The starting design was a nanobody (VHH) against a type II toxin-antitoxin mRNA interferase toxin of the RelE/StbE family, from Lactobacillaceae. It sat with CDR1 along a target helix and CDR3 reaching from that helix to the N-terminal strand. All structures and outcomes here were computed, and none was measured.

Target sequence: MKVFKTKQFDKNFQKYVRSDGDKEKFIQALLILTDGRKLPKNEYHDHQLLHQRNGVRDFHLASDLVVVYYRIIEDRIEFLDVGPHSKVFKKFRKF

Starting nanobody: QVQLVESGGGLVQAGGSLRLACIASGRYFSRLGMAWFRQAPGKEREFVAAINRNGGSTYYGESVKGRFTISRDNAKNTVYLQMNRLKPEDTAVYFCAAGPFGVHNVADSGSPFFWGQGTQVTVSS

The two are predicted to dock like this:
Amino acid sequence: MKVFKTKQFDKNFQKYVRSDGDKEKFIQALLILTDGRKLPKNEYHDHQLLHQRNGVRDFHLASDLVVVYYRIIEDRIEFLDVGPHSKVFKKFRKF
Amino acid sequence: QVQLVESGGGLVQAGGSLRLACIASGRYFSRLGMAWFRQAPGKEREFVAAINRNGGSTYYGESVKGRFTISRDNAKNTVYLQMNRLKPEDTAVYFCAAGPFGVHNVADSGSPFFWGQGTQVTVSS
């Protein structure tokens, strides 16, 4: 599986993913997804992002810290953005 | 958390050899692919070599193929770059990098998730 990330994701990761716990939770999610497995729902609340084309999903690192990514099953994952709900969903709802 | 620390850089004569090491902290090393990149002054960062998490596959940039060898020791959380027949054009800062990638994936995407601070290699003519 190929893994990509945007420049926006890199910037916002450094800005918003600051605690060691949040970083650890992201690393675990990254490894699960790249192995082609589903994220545990009780930990990540991974779901399809409504009003987006197929493959756009989000999961939670914390109560107000969300990762948005694009997935084509058995092909690729692209991390699109990370941050607080209000900031992240403004961009993806305007689309 | 993954921290990467490079060592083994220095000054070497053209035609000589140098061995770089990168030691990883944390519990994820054996789950990650590893790569070396380099950046010369005023140039973009260039892919050098990659190795998958179990060491079964390797991939090299065209400019180093046949001269450089990447290897890893998962028991020591260490990846190595053996550099032979060095040329002045090999002068650069060498970075260790890691991510959940296959060896061809990292070369195409240019998107490792974890980076070391780099070690200077200078090849004199």
């Amino acid at each position: 599986m190929k893994v990509f990330k945007t420049k926006q994701f890199d910037k916002n990761f450094q800005k918003y993913v600051r605690s060691d716990g949040d970083k650890e939770k992201f690393i675990q999610a990254l490894l699960i997804l790249t192995d082609g497995r589903k994220l545990p729902k009780n930990e990540y609340h991974d779901h399809q992002l409504l009003h987006q084309r197929n493959g756009v999903r989000d999961f939670h690192l914390a109560s107000d810290l969300v990762v948005v990514y694009y997935r084509i099953i058995e092909d690729r994952i692209e991390f699109l953005d990370v941050g607080p709900h209000s900031k992240v969903f403004k961009k993806f709802r305007k689309f | 958390q993954v921290q990467l620390v490079e060592s083994g850089g220095g000054l070497v004569q053209a035609g000589g050899s140098l061995r770089l090491a990168c030691i990883a902290s944390g519990r994820y090393f054996s789950r990650l692919g590893m790569a070396w990149f380099r950046q010369a002054p005023g140039k973009e960062r260039e892919f050098v070599a990659a190795i998958n998490r179990n060491g079964g596959s390797t991939y090299y940039g065209e400019s180093v193929k046949g001269r450089f060898t990447i290897s890893r020791d998962n028991a020591k959380n260490t990846v190595y770059l053996q550099m032979n027949r060095l040329k002045p054009e090999d002068t650069a800062v060498y970075f260790c990098a890691a991510g959940p990638f296959g060896v061809h994936n990292v070369a195409d995407s240019g998107s490792p998730f974890f980076w070391g601070q780099g070690t200077q290699v200078t090849v004199s003519s």

Numbering is sequential along each chain, with no antibody scheme applied. In CDR1, Arg27 formed a salt bridge with target Glu24, and Tyr28 lay against target Glu24, Ile27 and Leu31. Arg31 and the CDR2 residue Arg53 both paired with target Asp35. In CDR3, Pro100 rested on target Leu30 and Thr34, Phe114 on target Ile27, and Phe113 among target Val3, Lys5, Phe26, Leu30 and Phe79.

Each variant was made from, and compared with, the parent sequence, meaning the best design up to that point.

## Variant 1: Arg53Lys

It seemed that Arg53Lys left predicted affinity about where it was. Lysine kept the positive charge in CDR2 but lost the salt bridge to target Asp35, while binder Pro100 gained contact with target Val3. That bridge may therefore have been dispensable at this stage. The parent sequence stayed unchanged.

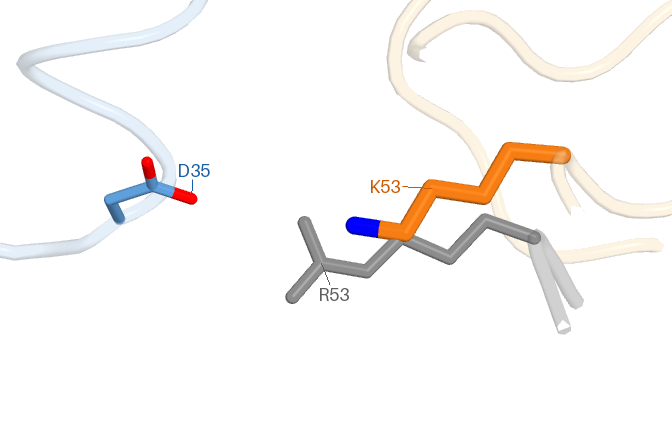
Arg53Lys near target Asp35, with the old side chain in gray, the new one in orange and target residues in blue. The close-ups each come from a single predicted structure, whose polar contacts are dashed; the text counts only contacts that most of the models share.

## Variant 2: Gly110Arg and Pro112Leu

For modelled binding, Gly110Arg with Pro112Leu was beneficial. In CDR3, Gly110 had made no lasting contact and Pro112 had only grazed target Lys5. Arg110 now lay against target Phe4, and both new residues hydrogen-bonded to Lys5 through their backbones. Replacing proline frees a backbone NH, which may have helped the loop pair with the strand.

The binder's Gln1 and Val2 also reached target Asp20, while Arg31 lost its salt bridge and Ser109 and Ser111 lost their packing on the strand. Both changes were kept, with their separate contributions unknown.

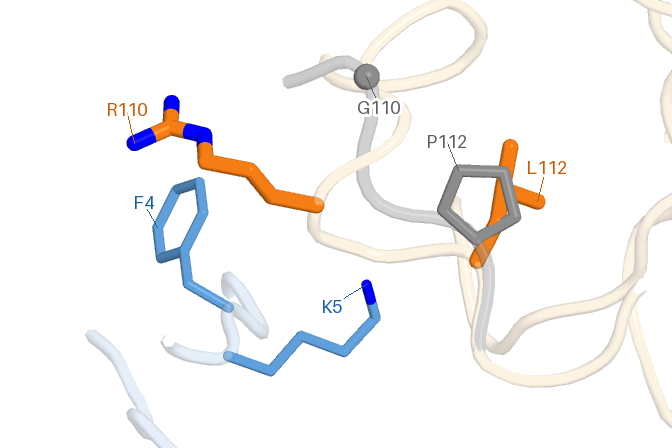
Gly110Arg and Pro112Leu beside target Phe4 and Lys5, with the old binder laid onto the new pose.

## Variant 3: Tyr28Gly and Ser109Glu

With Tyr28Gly and Ser109Glu, predicted recognition of the target improved over the parent sequence. Tyr28 had covered target Glu24, Ile27, Gln28 and Leu31, whereas glycine only brushed the helix, and neighboring Phe29 now settled on target Ile27. In CDR3, Glu109 made a backbone hydrogen bond to target Lys5, which serine had scarcely reached.

Removing the ring may have let CDR1 sit differently, though either change could have produced the gain. Both were carried forward.

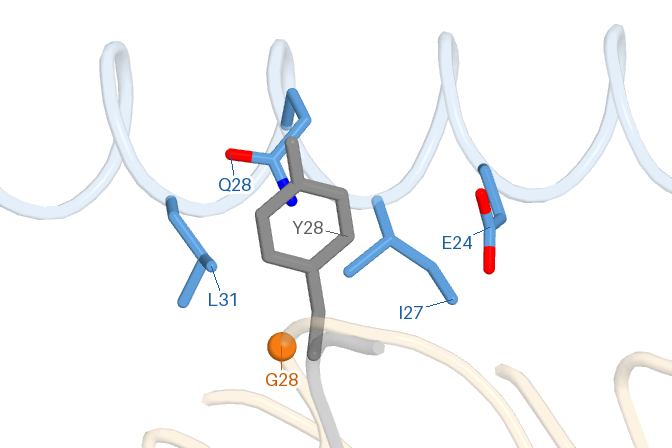
Tyr28Gly beside target Glu24, Ile27, Gln28 and Leu31.

## Variant 4: Leu32Phe and Asn105Ala

Leu32Phe with Asn105Ala appeared to leave predicted affinity far lower. The larger CDR1 side chain added target Leu30 to its contact with Leu31, but Ala105 lost asparagine's light touch on target Val3 and Phe4. The binder's N-terminus also let go of target Asp20. Extra hydrophobic contact did not ensure a better design, and the pair was dropped.

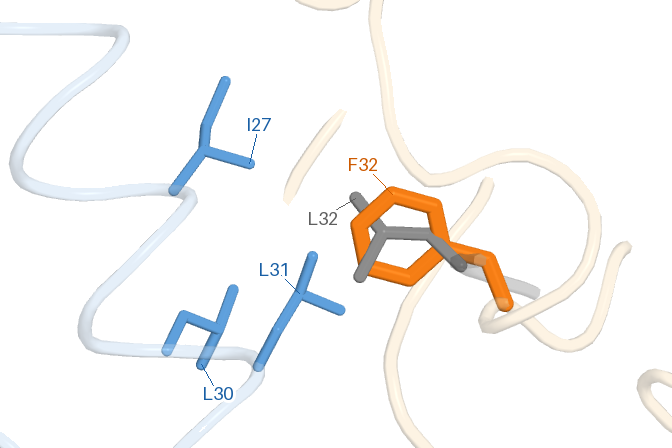
Leu32Phe beside target Ile27, Leu30 and Leu31.

## Variant 5: Asn105Gly and Phe113Tyr

For predicted binding, Asn105Gly with Phe113Tyr was very harmful. The nanobody adopted a different pose, with Gly105 making no steady contact. Phe113 had sat among target Val3, Lys5, Phe9, Phe26, Leu30 and Phe79, but tyrosine lay against target Phe13, Phe26 and Ile27. A hydroxyl may be hard to bury in that largely nonpolar pocket, although glycine could also have loosened the loop. Neither change was kept.

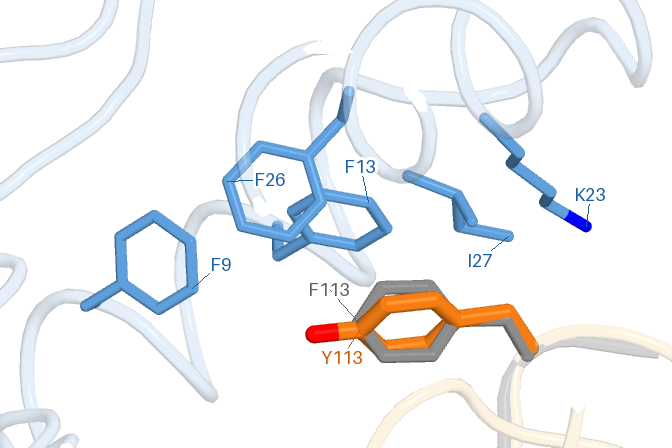
Phe113Tyr with target Phe9, Phe13, Lys23, Phe26 and Ile27, the old binder laid onto the new pose.

## Variant 6: Ser111Gly and Leu112Tyr

In the Ser111Gly and Leu112Tyr variant, modelled recognition was far poorer than in the parent sequence, and no reliable pose emerged. Ser111 had hydrogen-bonded to the backbone of target Val3, and the Leu112 backbone to target Lys5. Losing the serine hydroxyl or adding a bulky ring could have upset this stretch of CDR3. The pair was discarded.

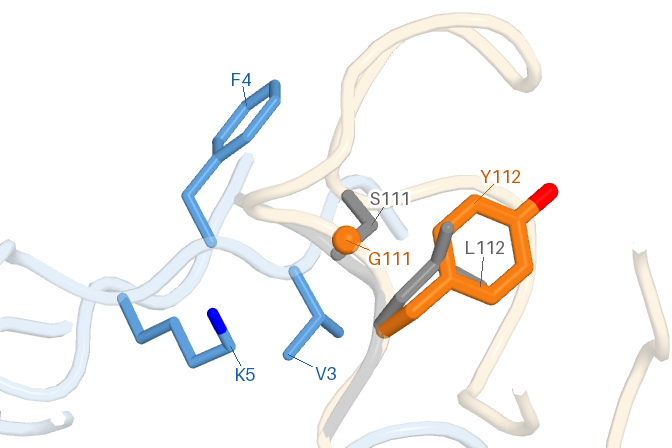
Ser111Gly and Leu112Tyr near target Val3, Phe4 and Lys5, with the variant laid onto the earlier pose.

## Variant 7: Phe29Leu

Phe29Leu on its own seemed to leave predicted affinity higher. Both side chains rested on target Ile27, so the contacts did not explain the gain. A smaller, more flexible hydrophobic group may simply have fitted the helix better. This became the parent sequence.

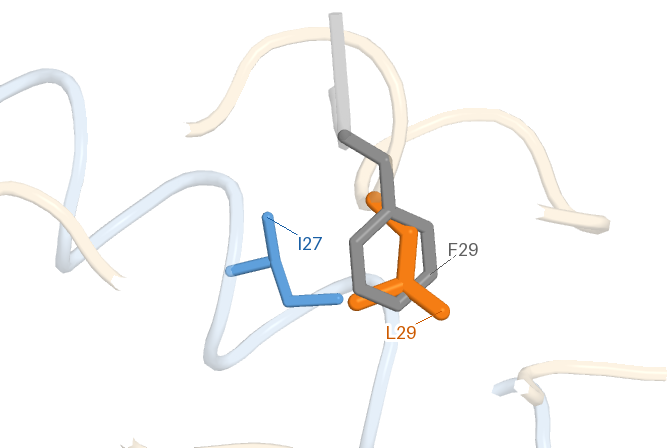
Phe29Leu beside target Ile27.

## Variant 8: Arg27Tyr and Leu29Asp

For computed binding, Arg27Tyr with Leu29Asp did severe harm. Tyr27 traded arginine's backbone hydrogen bond to target Glu24 for packing on target Ile27. Asp29 lost leucine's hold on that same isoleucine, plausibly because a carboxylate suits a nonpolar surface poorly. Binder Val2 also shifted from target Asp20 to Ile27. Both changes were set aside.

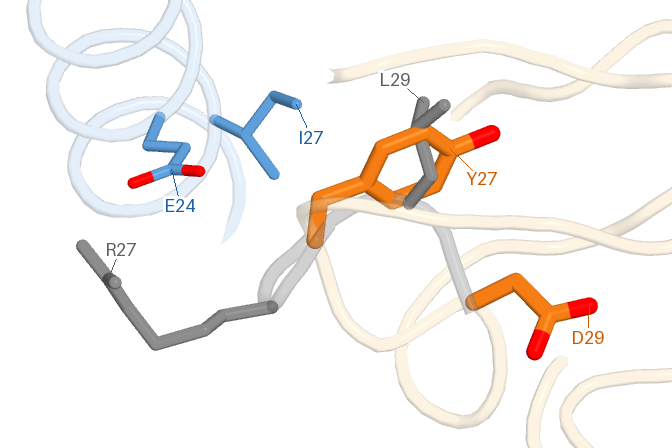
Arg27Tyr and Leu29Asp near target Glu24 and Ile27.

## Variant 9: Ser111Pro and Phe114Ala

With Ser111Pro and Phe114Ala, predicted recognition fell far below that of the parent sequence, and the nanobody could not be placed with confidence. Proline removed the hydroxyl and restricted the backbone where serine had bonded to target Val3. Alanine removed the ring that had covered target Phe13 and Ile27. Either loss could have been responsible, and neither change was retained.

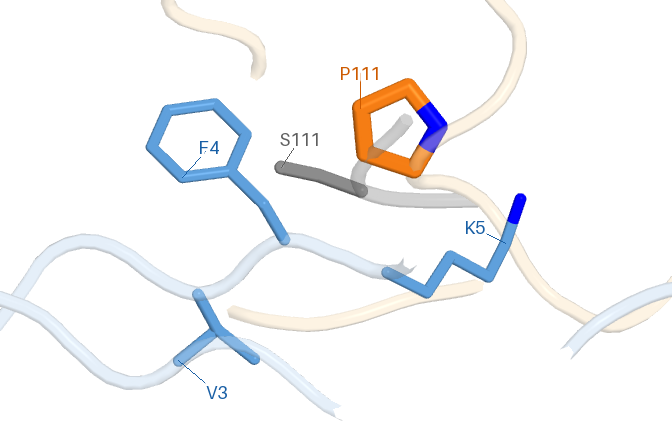
Ser111Pro near target Val3, Phe4 and Lys5, with the variant laid onto the earlier pose.

## Variant 10: Asn105Asp

Asn105Asp alone appeared to leave predicted affinity much lower, with no dependable pose. In the parent sequence, this CDR3 asparagine lay against target Phe4. Aspartate is nearly the same size, so the likely problem was the added charge or the loss of the amide's hydrogen-bond donor. The modest contact gave little warning of such sensitivity, and asparagine stayed.

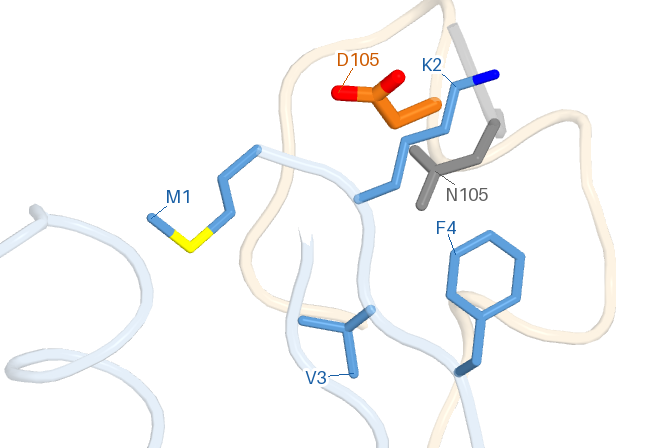
Asn105Asp beside target Met1, Lys2, Val3 and Phe4.

## Variant 11: Leu32Val and Asn105Lys

For modelled binding, Leu32Val with Asn105Lys was harmful. Leu32 had spanned target Ile27 and Leu31, but the shorter valine reached only Leu31. Lys105 gave up the contact with target Phe4. Packing thus thinned on both helix and strand, and the pair was not kept.

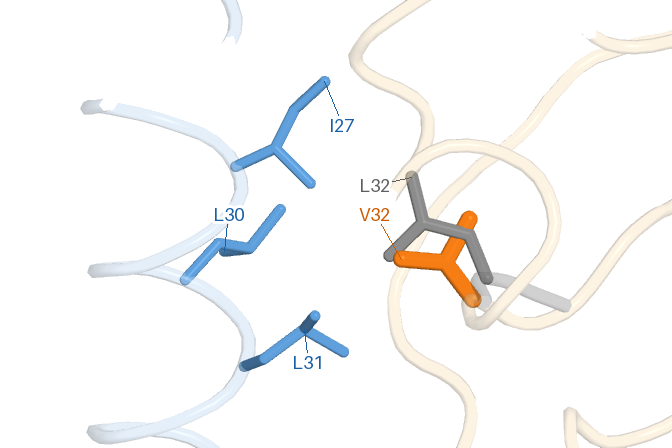
Leu32Val beside target Ile27, Leu30 and Leu31.

## Variant 12: Arg27Tyr and Phe114Leu

In the Arg27Tyr and Phe114Leu variant, computed recognition was far poorer than in the parent sequence. Tyr27 lay against target Glu24 and Gln28 without the earlier backbone hydrogen bond. Leu114 held neither target Phe13 nor Ile27, suggesting that leucine lacked the ring's reach. Both changes were dropped.

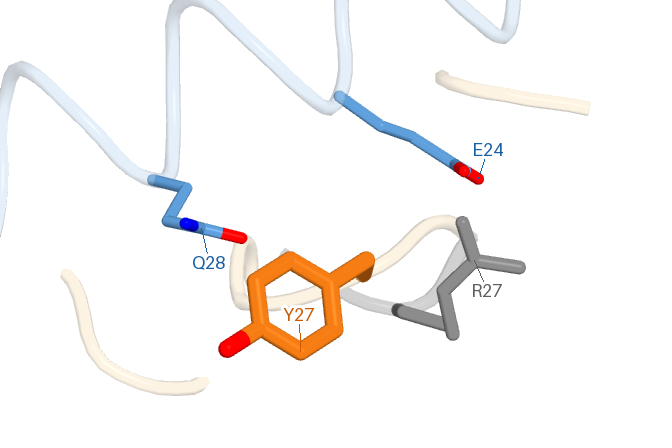
Arg27Tyr beside target Glu24 and Gln28.

## Variant 13: Arg53His and Phe113Met

Arg53His with Phe113Met seemed to leave predicted affinity far lower, and gave no trustworthy pose. Histidine, shorter and mostly neutral, was a poor substitute in the salt bridge to target Asp35. Methionine was hydrophobic but lacked a flat ring to set against target Phe9, Phe26 and Phe79. Since Arg53Lys had lost the bridge harmlessly in an earlier background, position 113 was the likelier cause. The parent sequence stood.

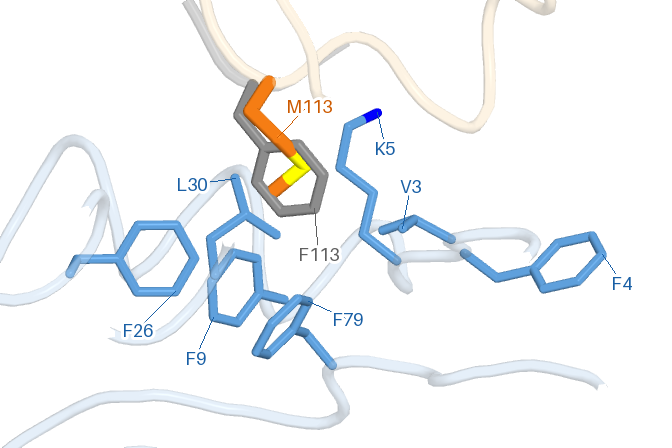
Phe113Met among target Val3, Phe4, Lys5, Phe9, Phe26, Leu30 and Phe79.

## Variant 14: Pro100Leu and Phe114Leu

For predicted binding, Pro100Leu with Phe114Leu was strongly detrimental. Leu100 kept target Leu30 and Thr34 but lost Val3, and Leu114 kept target Ile27 but lost Phe13. Binder Ser111 also lost its hydrogen bond to target Val3. Both positions remained hydrophobic, so shape or loop rigidity probably mattered. The pair was discarded.

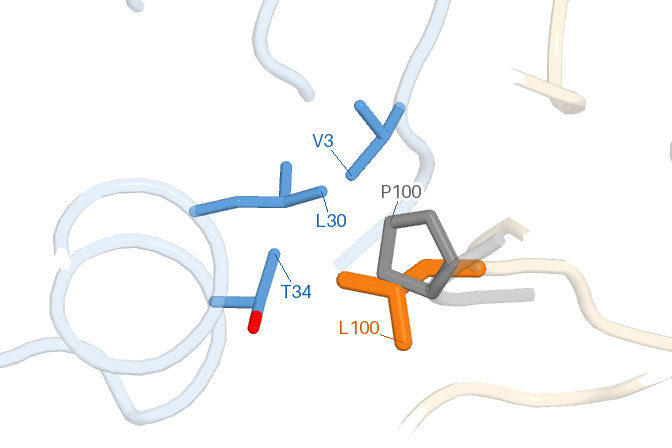
Pro100Leu beside target Val3, Leu30 and Thr34.

## Variant 15: Asn105Ile and Arg110Phe

With Asn105Ile and Arg110Phe, modelled recognition was poorer than in the parent sequence. Phe110 preserved the backbone pairing with target Lys5, but its side chain lay against target Lys7 instead of Phe4. Ile105 and binder Asp108 also came off target Phe4, and binder His104 off target Lys2. Backbone pairing apparently could not make up for the lost packing, and neither change was kept.

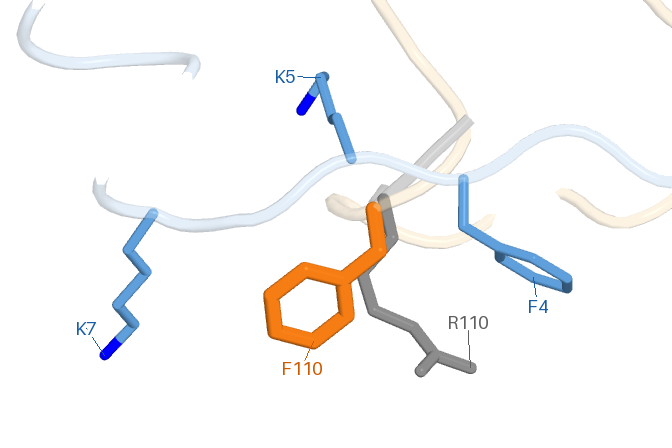
Arg110Phe beside target Phe4, Lys5 and Lys7.

## Variant 16: Leu29Phe and Pro100Val

Leu29Phe with Pro100Val appeared to leave predicted affinity far lower, with no convincing pose. The first change undid the earlier gain beside target Ile27, and the second replaced the proline resting on target Val3, Leu30 and Thr34. Earlier designs had docked with Phe29, so suspicion fell mainly on valine, which cannot constrain the loop as proline does. Both were set aside.

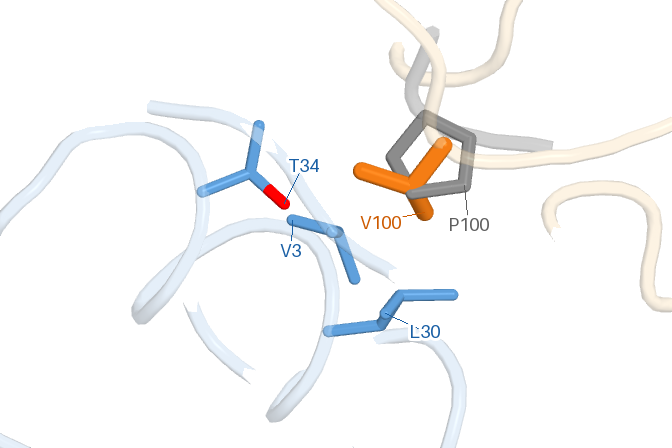
Pro100Val near target Val3, Leu30 and Thr34, with the variant laid onto the earlier pose.

## Variant 17: His104Tyr and Phe113Glu

For computed binding, His104Tyr with Phe113Glu was very harmful, and the pose became uncertain. His104 had rested on target Lys2. Glutamate at 113 would have had to bury a charge among the target's nonpolar side chains, the more obvious liability, though tyrosine's effect was not isolated. The pair was dropped.

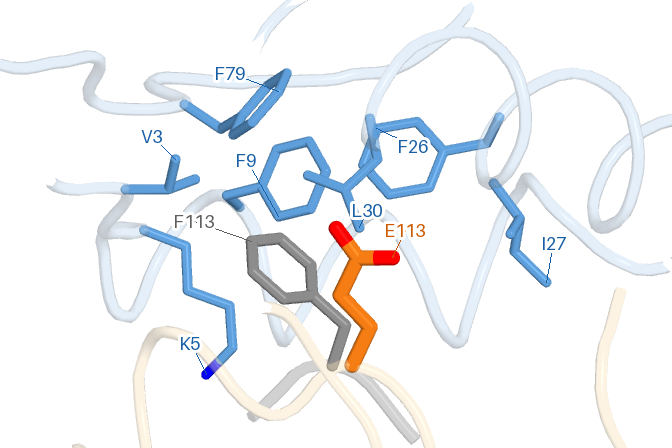
Phe113Glu near target Val3, Lys5, Phe9, Phe26, Ile27, Leu30 and Phe79, with the variant laid onto the earlier pose.

## Variant 18: Gly26Ala and Phe113Gly

In the Gly26Ala and Phe113Gly variant, predicted recognition was far poorer than in the parent sequence, with no reliable placement. Gly26 in CDR1 had only skimmed target Glu24, whereas removing the Phe113 side chain left nothing to fill the pocket. That probably dominated, and neither change was retained.

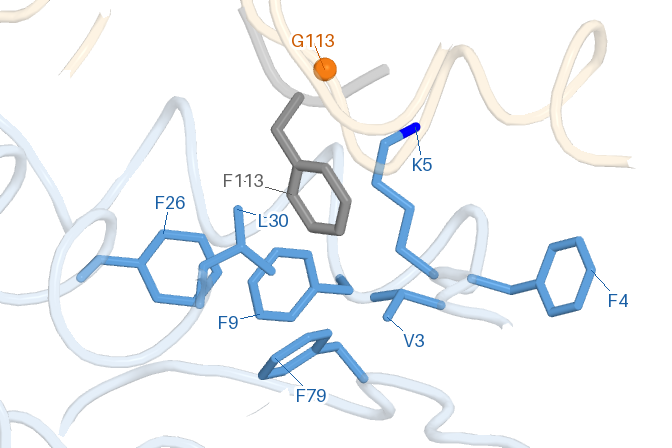
Phe113Gly near target Val3, Phe4, Lys5, Phe9, Phe26, Leu30 and Phe79, with the variant laid onto the earlier pose.

## The best design and what the predictions favored

Variant 7 was the best overall, carrying Tyr28Gly, Phe29Leu, Ser109Glu, Gly110Arg and Pro112Leu. Its predicted binding was far better than that of the starting design, and its interface was modelled with confidence.

Final nanobody: QVQLVESGGGLVQAGGSLRLACIASGRGLSRLGMAWFRQAPGKEREFVAAINRNGGSTYYGESVKGRFTISRDNAKNTVYLQMNRLKPEDTAVYFCAAGPFGVHNVADERSLFFWGQGTQVTVSS

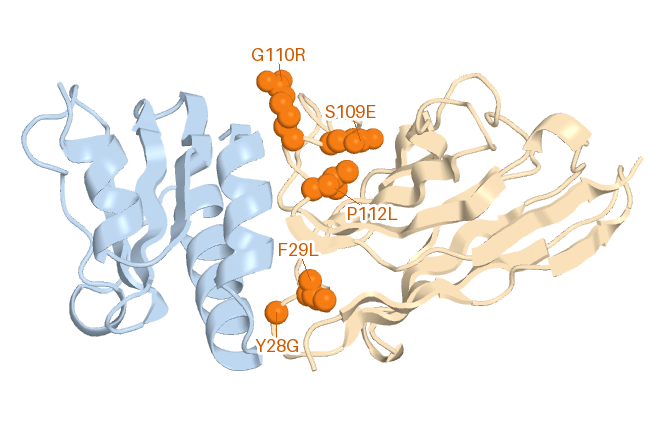
The final complex, with the target in pale blue, the binder in pale orange and side chains that differ from the start as orange spheres.

The predictions favored a binder that filled the pocket between the target's helix and strands with Phe113, flanked by Phe114 on target Phe13 and Ile27 and by Pro100 on target Val3, Leu30 and Thr34. Every variant replacing one of these fared far worse, though always alongside a second change.

Along the strand from target Lys2 to Lys5, they favored backbone hydrogen bonds from binder positions 110 and 112, a serine at 111, and Arg110 and a neutral Asn105 against target Phe4. Along the helix, they favored leucines at binder positions 29 and 32, with backbone bonds from Arg27 and Gly28 to target Glu24. The salt bridge to target Asp35 looked less important.

The changes to avoid, on these predictions, were acidic residues at binder positions 29, 105 or 113, disruption of the strand-pairing stretch of CDR3, and swaps that kept hydrophobicity but lost the shape of Pro100, Phe113 or Phe114.